Biochemist: The site on this Roseateles surface antigen domain-containing protein mixes greasy and aromatic side chains with charged ones. How can a minibinder cover the former without stranding the latter?

The target is MTLGPPAQAAGWIAALKNTPAESFDDEDLQMFLAAGVKALNAEGTPEVVNWSNPATGAAGRFKELRRTETKDGRTCKRLQIWVSMKKWGEKSSVWMACKSEQGRWGLAAAK

The starting binder is SDGKEFAKGAIEALRNNPDFENMAIAYKVARFYTRQLKKESSDDPKKRAQLERILELLENGEFEDAQREFEKFLSQ

In silico complex, binder last:
């Protein structure tokens, strides 16, 4: 059963091969996620949180753009995220994360 | 358990077909946490097989099926 245009059936990851994040290994991802959690847990004036892995050349940063609360009182943050790998240069994206009732952060669809 | 929320959100993001940068991040996050859940399920071959199936679905770009299977995993 096919899901539409041929690219969706297989090889979709190949379309990502020229992105810095696709090149991250597990250590890079752990550093990326730790920096993201640090940015999410910040309570005062937003400051840029940087990370880097000299062993691989992976790097990035997080900047809080907006802090909001849902109607039921949960905090959400909109973050600008930059990632780079030594030969791919820097790319950016925007994500949203919201804090659960248990106090844990989870990714949410950007809106 | 923290990873479950990140994986859930990342798989939802993949379904929305963001740009290439968002898809790369979403895929790596979903894959990373799903693999962590698999490691945490070392004593449960059924859960490990389910999580491996989710990893295969993600790798093949079957994001709707991956989300469905992940939600089944969370309901157990």
């Amino acid at each position: 059963m096919t899901l539409g245009p041929p690219a969706q059936a297989a090889g979709w990851i190949a379309a990502l091969k020229n992105t810095p994040a696709e090149s991250f290994d597990d250590e890079d991802l752990q550093m990326f996620l730790a920096a993201g959690v640090k940015a999410l847990n910040a309570e005062g004036t937003p400051e840029v949180v940087n990370w880097s892995n000299p062993a691989t050349g992976a790097a990035g940063r997080f900047k809080e753009l907006r802090r909001t609360e849902t109607k039921d009182g949960r905090t959400c943050k909109r973050l600008q995220i930059w990632v780079s790998m030594k030969k791919w240069g820097e790319k950016s994206s925007v994500w949203m994360a919201c804090k659960s009732e248990q106090g844990r952060w989870g990714l949410a669809a950007a809106k | 358990s923290d990873g479950k929320e990140f994986a859930k959100g990342a798989i939802e993001a993949l379904r929305n077909n963001p740009d290439f940068e968002n898809m790369a991040i979403a895929y790596k996050v979903a894959r990373f946490y799903t693999r962590q859940l698999k490691k945490e399920s070392s004593d449960d071959p059924k859960k490990r097989a389910q999580l491996e199936r989710i990893l295969e679905l993600l790798e093949n770009g079957e994001f709707e099926d991956a989300q469905r299977e992940f939600e089944k995993f969370l309901s157990q």

Structural biologist: We can approach that through swaps in the binder. All structures and binding outcomes here are computed predictions, not measurements.

Biochemist: What happens with Ser1→Ala + Asn60→Ser?

Structural biologist: Ser1 grazes target Arg104, and Asn60 grazes target Ala9 and Trp12. The variant ranks about the same, so the start remains the working design. Ala1 brushes target Val37, while Ser60 brushes target Gln8, Ala9 and Trp12. Such glancing contacts probably contribute little.

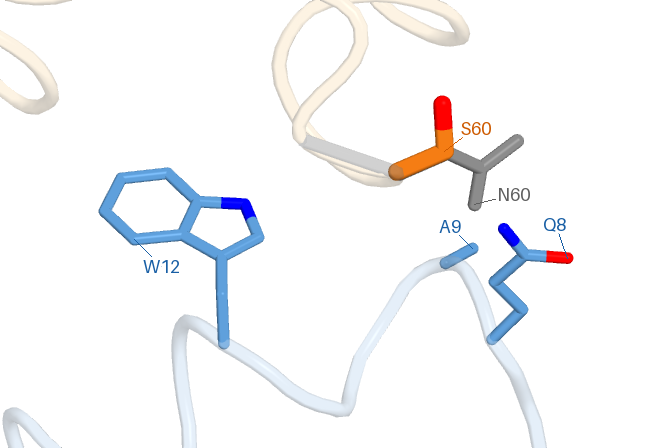
Asn60→Ser near target Gln8, Ala9 and Trp12, with the old side chain gray, the new one orange and target residues blue. Here and below, any dashes link polar atoms that lie close in one sampled model; some don't hold up in repeat predictions, and the text doesn't count them.

Biochemist: And Glu21→Phe, in the second helix?

Structural biologist: Glu21 lies against target Lys91. The modelled interaction gets stronger, and Phe21 enters the working design. The ring keeps that contact and adds target Val83, Ser92 and Ser93. Broader coverage of these strands may explain the gain, though size need not be the only way to suit them.

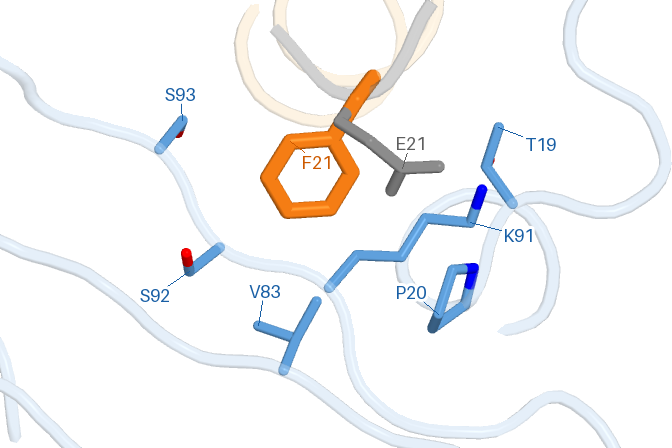
Glu21→Phe beside target Val83, Lys91, Ser92 and Ser93.

Biochemist: What about Gly3→Tyr, in the first helix?

Structural biologist: Gly3 has no lasting contact with the target. Predicted affinity falls, so Gly3 stays. Tyrosine finds no steady partner either. Elsewhere, Phe21 gains target Thr19, but Phe6 loses target Val37, Leu14 loses target Trp12, and Asn22 loses its hydrogen bond to target Trp95. The effect appears indirect.

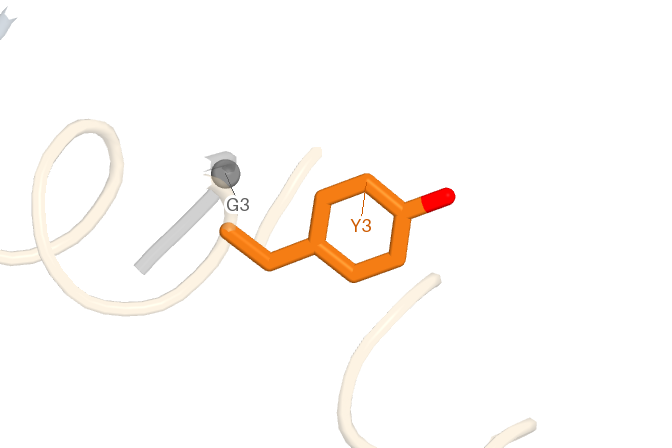
Gly3→Tyr, with no target residue close enough to draw.

Biochemist: How does Phe6→Ile fare?

Structural biologist: Phe6 nestles among target Val37, Leu40, Trp105 and Leu107. The variant ranks far worse and is dropped. Of those partners, isoleucine keeps only Leu107. Binder Val29 gains target Leu33, but binder Ala13, Leu14 and Tyr27 each lose a contact. This hollow seems to need a ring's reach as well as its greasiness.

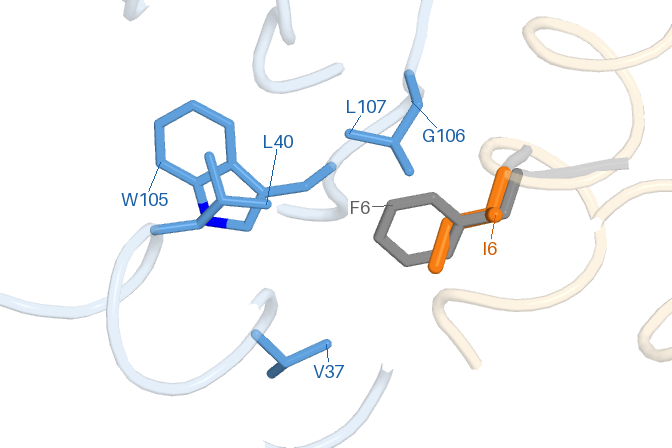
Phe6→Ile among target Val37, Leu40, Trp105 and Leu107.

Biochemist: And Ala10→Gly?

Structural biologist: Ala10 just brushes target Leu107. The modelled interaction gets much weaker, so alanine stays. The variant has no reliable placement on the target. So light a contact hardly explains that, but glycine's flexibility may destabilize the first helix.

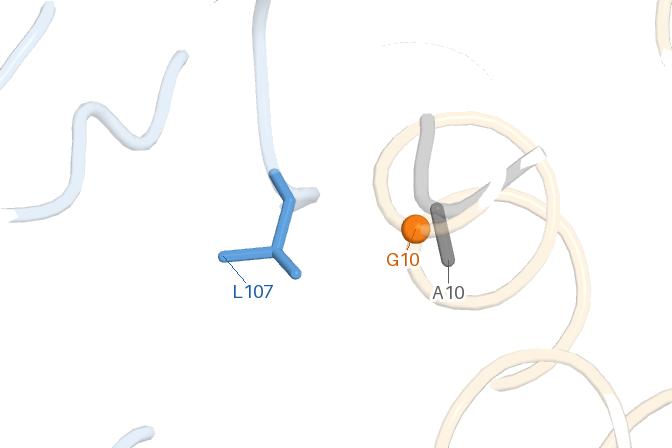
Ala10→Gly near target Leu107.

Biochemist: What comes of Ala24→Asn + Glu59→Leu?

Structural biologist: Ala24 rests on target Leu16, and Glu59 hydrogen-bonds through its backbone to target Trp12. The pair is expected to reduce affinity sharply, and neither is kept. The binder's position becomes uncertain. Asparagine may crowd a snug nonpolar spot, but the two effects cannot be separated.

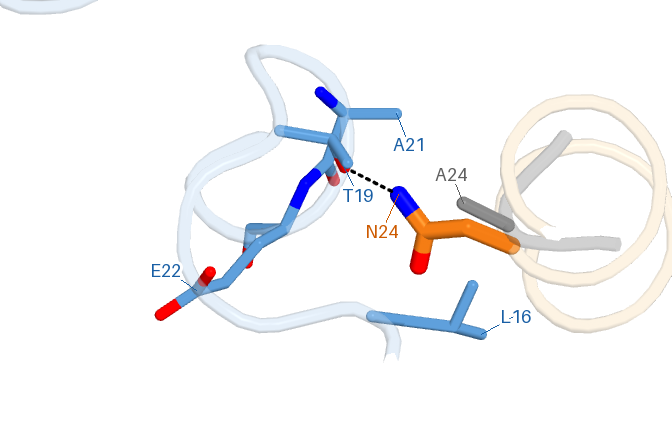
Ala24→Asn near target Leu16, Thr19, Ala21 and Glu22.

Biochemist: How about Phe6→Arg?

Structural biologist: This replaces the ring lying among target Val37, Leu40, Trp105 and Leu107. Predicted affinity falls steeply, so Phe6 stays. No dependable complex emerges. Arginine has length, but its charge probably suits this greasy hollow poorly. With the isoleucine result, that suggests both shape and nonpolar character matter.

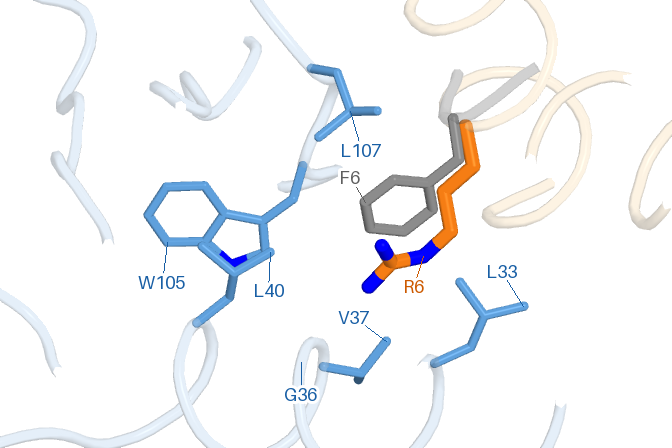
Phe6→Arg, overlaid on the earlier pose, near target Val37, Leu40, Trp105 and Leu107.

Biochemist: And Met23→Gln + Ile25→Val?

Structural biologist: Met23 touches target Trp12, while Ile25 meets target Phe32 and Trp95. This round ranks far worse and is discarded. The model cannot settle on a binding arrangement. One swap adds polarity and the other removes a carbon, so either might loosen packing against those rings.

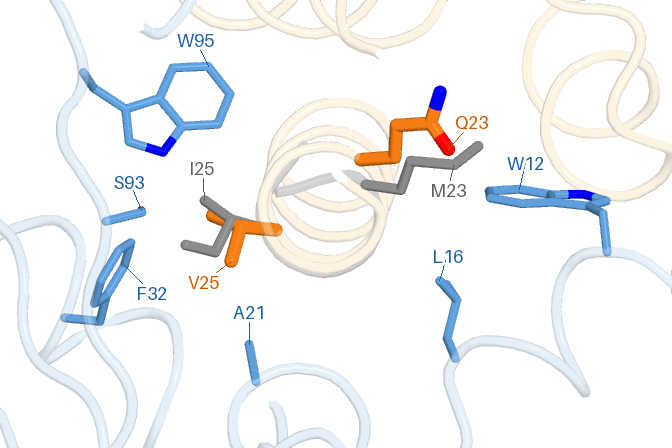
Met23→Gln + Ile25→Val, overlaid on the earlier pose, near target Trp12, Phe32 and Trp95.

Biochemist: What does Ala13→Val + Gly61→Val do?

Structural biologist: Ala13 sits against target Trp95, and Gly61, in a loop, skims target Trp12. The modelled interaction is far weaker, and both originals stay. Docking becomes uncertain. A branched side chain could crowd Trp95 or strain the binder's loop, and this round cannot tell which.

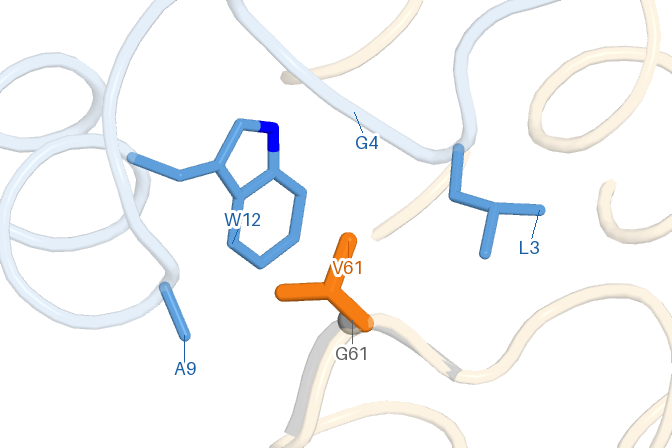
Gly61→Val near target Leu3, Gly4, Ala9 and Trp12.

Biochemist: And Leu58→Phe + Glu59→Gln, in the third helix?

Structural biologist: Both original residues hydrogen-bond to target Trp12 through their backbones. Predicted affinity drops greatly, so the pair is set aside. No trustworthy arrangement is found. Backbone bonds need no particular side chain, but the swaps might shift the helix that presents them.

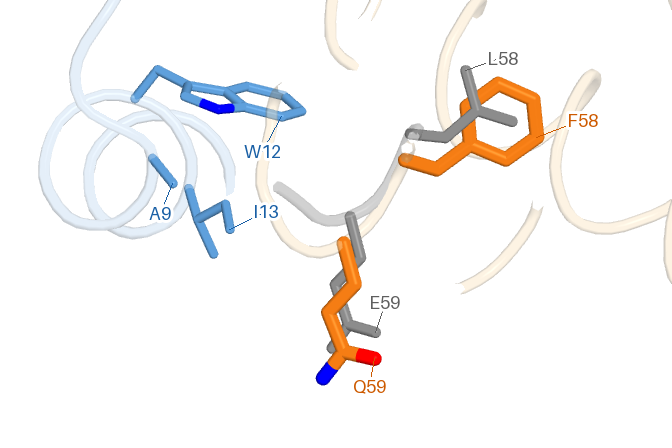
Leu58→Phe + Glu59→Gln near target Ala9, Trp12 and Ile13.

Biochemist: What about Phe32→Leu + Leu58→Met?

Structural biologist: Binder Phe32 covers target Leu29, Gln30 and Leu33, and Leu58 makes its backbone bond to target Trp12. The combination ranks far worse and is not kept. It leaves the binding geometry unresolved. Leucine may cover that target helix less fully, though methionine could also disturb the binder's packing.

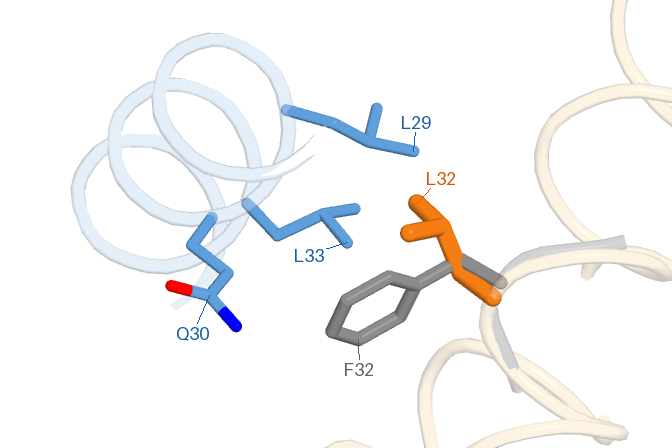
Phe32→Leu, overlaid on the earlier pose, beside target Leu29, Gln30 and Leu33.

Biochemist: And Leu14→Val?

Structural biologist: Leu14 leans on target Trp12. The swap is expected to reduce affinity greatly, so leucine stays. The variant cannot be placed with confidence. Valine is shorter and less comfortable in a helix, so it may miss the ring or unsettle the fold.

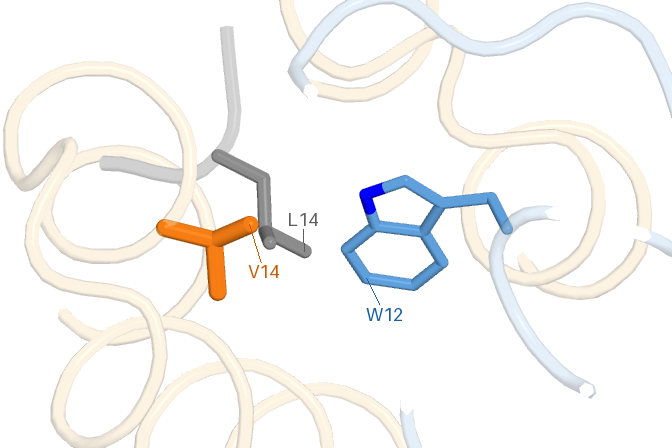
Leu14→Val beside target Trp12.

Biochemist: How does Leu58→Asp turn out?

Structural biologist: Leu58's link to target Trp12 is that backbone hydrogen bond. The modelled interaction weakens severely, and Leu58 is retained. Again there is no convincing complex. With this swap tested alone, the side chain evidently matters, perhaps because leucine's packing holds the backbone in place.

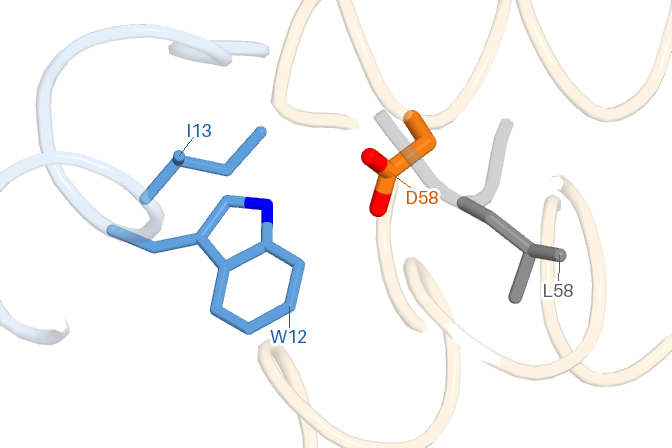
Leu58→Asp, overlaid on the earlier pose, near target Trp12 and Ile13.

Biochemist: And Glu5→Asp?

Structural biologist: Glu5 only skims the target strand from Arg104 to Leu107. Predicted affinity rises, and Asp5 joins Phe21 in the working design. Aspartate forms a salt bridge with target Arg104. The charge is unchanged, so the shorter side chain probably positions it better.

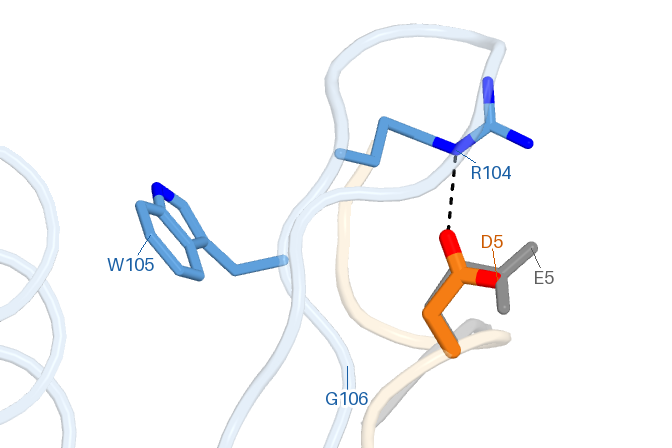
Glu5→Asp near target Arg104, Trp105 and Gly106.

Biochemist: What happens with Phe21→Asn + Asn22→Ser?

Structural biologist: Phe21 spreads over target Pro20, Val83, Lys91, Ser92 and Ser93. Asn22 hydrogen-bonds to target Ser93 and Trp95, and also rests on that tryptophan. The pair ranks far better, and both enter the working design.

Asn21 keeps the Lys91 contact and hydrogen-bonds to the backbone of target Ser92, while Ser22 only brushes its predecessor's partners. Binder Ala24 gains target Ala21, and binder Ile25 gains target Val83. Smaller side chains may let the second helix settle closer, but neither swap can be credited alone.

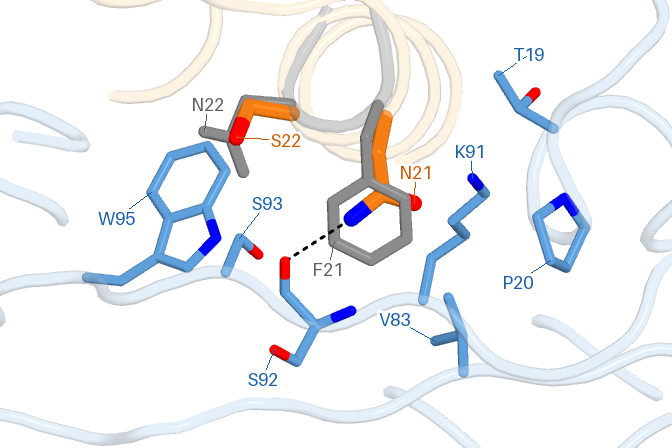
Phe21→Asn + Asn22→Ser beside target Val83, Lys91, Ser92, Ser93 and Trp95.

Biochemist: And Lys28→Tyr + Glu62→Thr?

Structural biologist: Lys28 lies along target Ala21, Glu22 and Leu29, hydrogen-bonding to the backbone of target Glu22 and Phe24. Glu62 has no steady partner. Predicted affinity falls a long way, so both swaps are dropped. The binding mode becomes unclear. Losing lysine's amine, which suits backbone carbonyls, is a plausible cause, though untested alone.

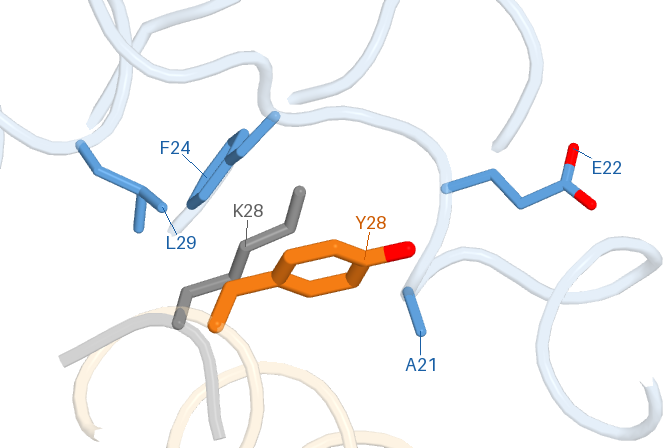
Lys28→Tyr near target Ala21, Glu22, Phe24 and Leu29.

Biochemist: What about Ala13→Lys + Asn21→Glu?

Structural biologist: Ala13 touches target Trp95, while Asn21 touches target Lys91 and bonds to the target's Ser92 backbone. The modelled interaction gets much weaker, and the working design stands. No reliable fit emerges. Lysine may crowd the tryptophan, and glutamate cannot donate a hydrogen bond as asparagine can. The starting binder accommodates Glu21, which casts some suspicion on Lys13.

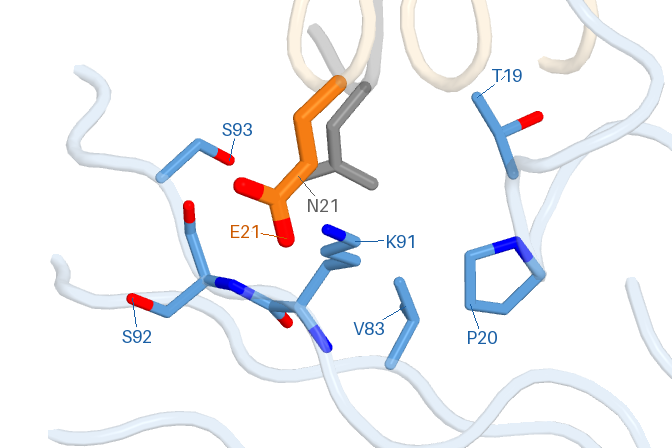
Asn21→Glu, overlaid on the earlier pose, near target Val83, Lys91, Ser92 and Ser93.

Biochemist: And Asn21→Arg?

Structural biologist: This replaces the same partner of target Lys91 and Ser92. It ranks far worse, so Asn21 stays. The model offers no secure placement. Since bulky phenylalanine is tolerated in an earlier design, repulsion from Lys91 may matter more than size.

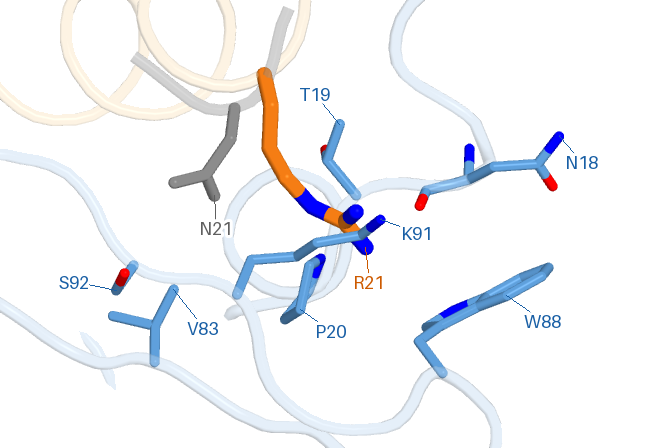
Asn21→Arg, overlaid on the earlier pose, near target Trp88, Lys91 and Ser92.

Biochemist: How does Phe20→Asp + Met23→Gln fare?

Structural biologist: Phe20 covers target Ala15 and Leu16, and Met23 touches target Trp12. The pair is expected to reduce affinity heavily and is discarded. Its position on the target is uncertain. Both swaps put polar groups against a nonpolar patch, a likely cost, though neither is tested singly.

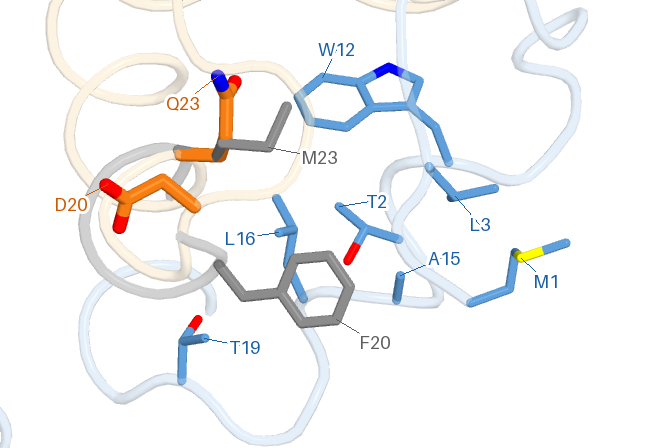
Phe20→Asp + Met23→Gln, overlaid on the earlier pose, near target Trp12, Ala15 and Leu16.

Biochemist: Which design ranks best overall?

Structural biologist: The one carrying Glu5→Asp + Glu21→Asn + Asn22→Ser. It ranks far better than the start, and its interface is predicted with confidence.

Its sequence is SDGKDFAKGAIEALRNNPDFNSMAIAYKVARFYTRQLKKESSDDPKKRAQLERILELLENGEFEDAQREFEKFLSQ

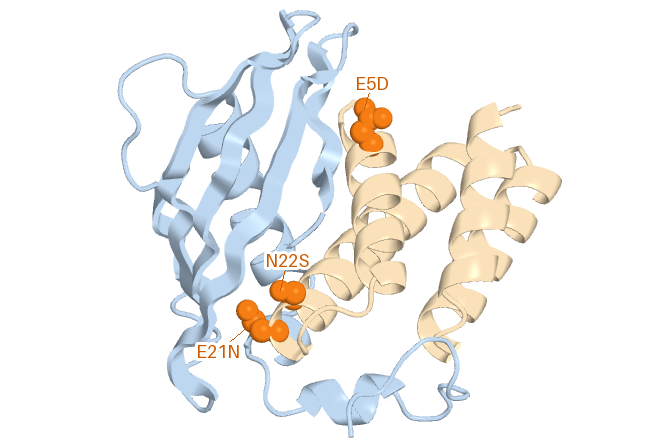
The final complex, with the target pale blue, the binder pale orange and side chains that differ from the start as orange spheres.

Biochemist: So what does this target want from a binder?

Structural biologist: The predictions favor a well-fitted nonpolar core. That means a ring at binder position 6 for target Val37, Leu40, Trp105 and Leu107, and binder Leu14, Met23, Tyr27 and Phe63 around target Trp12, with Leu58 and Glu59 supplying backbone bonds. Binder Ala13 and Ile25 meet target Trp95, while binder Phe20 and Phe32 cover target Leu16 and Leu33 respectively, although these appear only in paired swaps.

Around that core, they favor well-placed polar groups: Asp5 for target Arg104, Asn21 together with Ser22 by the target's Ser92 strand, and Lys28 for the target backbone at Glu22 and Phe24. They argue against shrinking Phe6 or Leu14, putting charge at binder positions 6 or 58, and placing arginine beside target Lys91. Even binder Gly3 and Ala10, with little or no target contact, deserve care, since tyrosine at the first or glycine at the second lowers predicted affinity.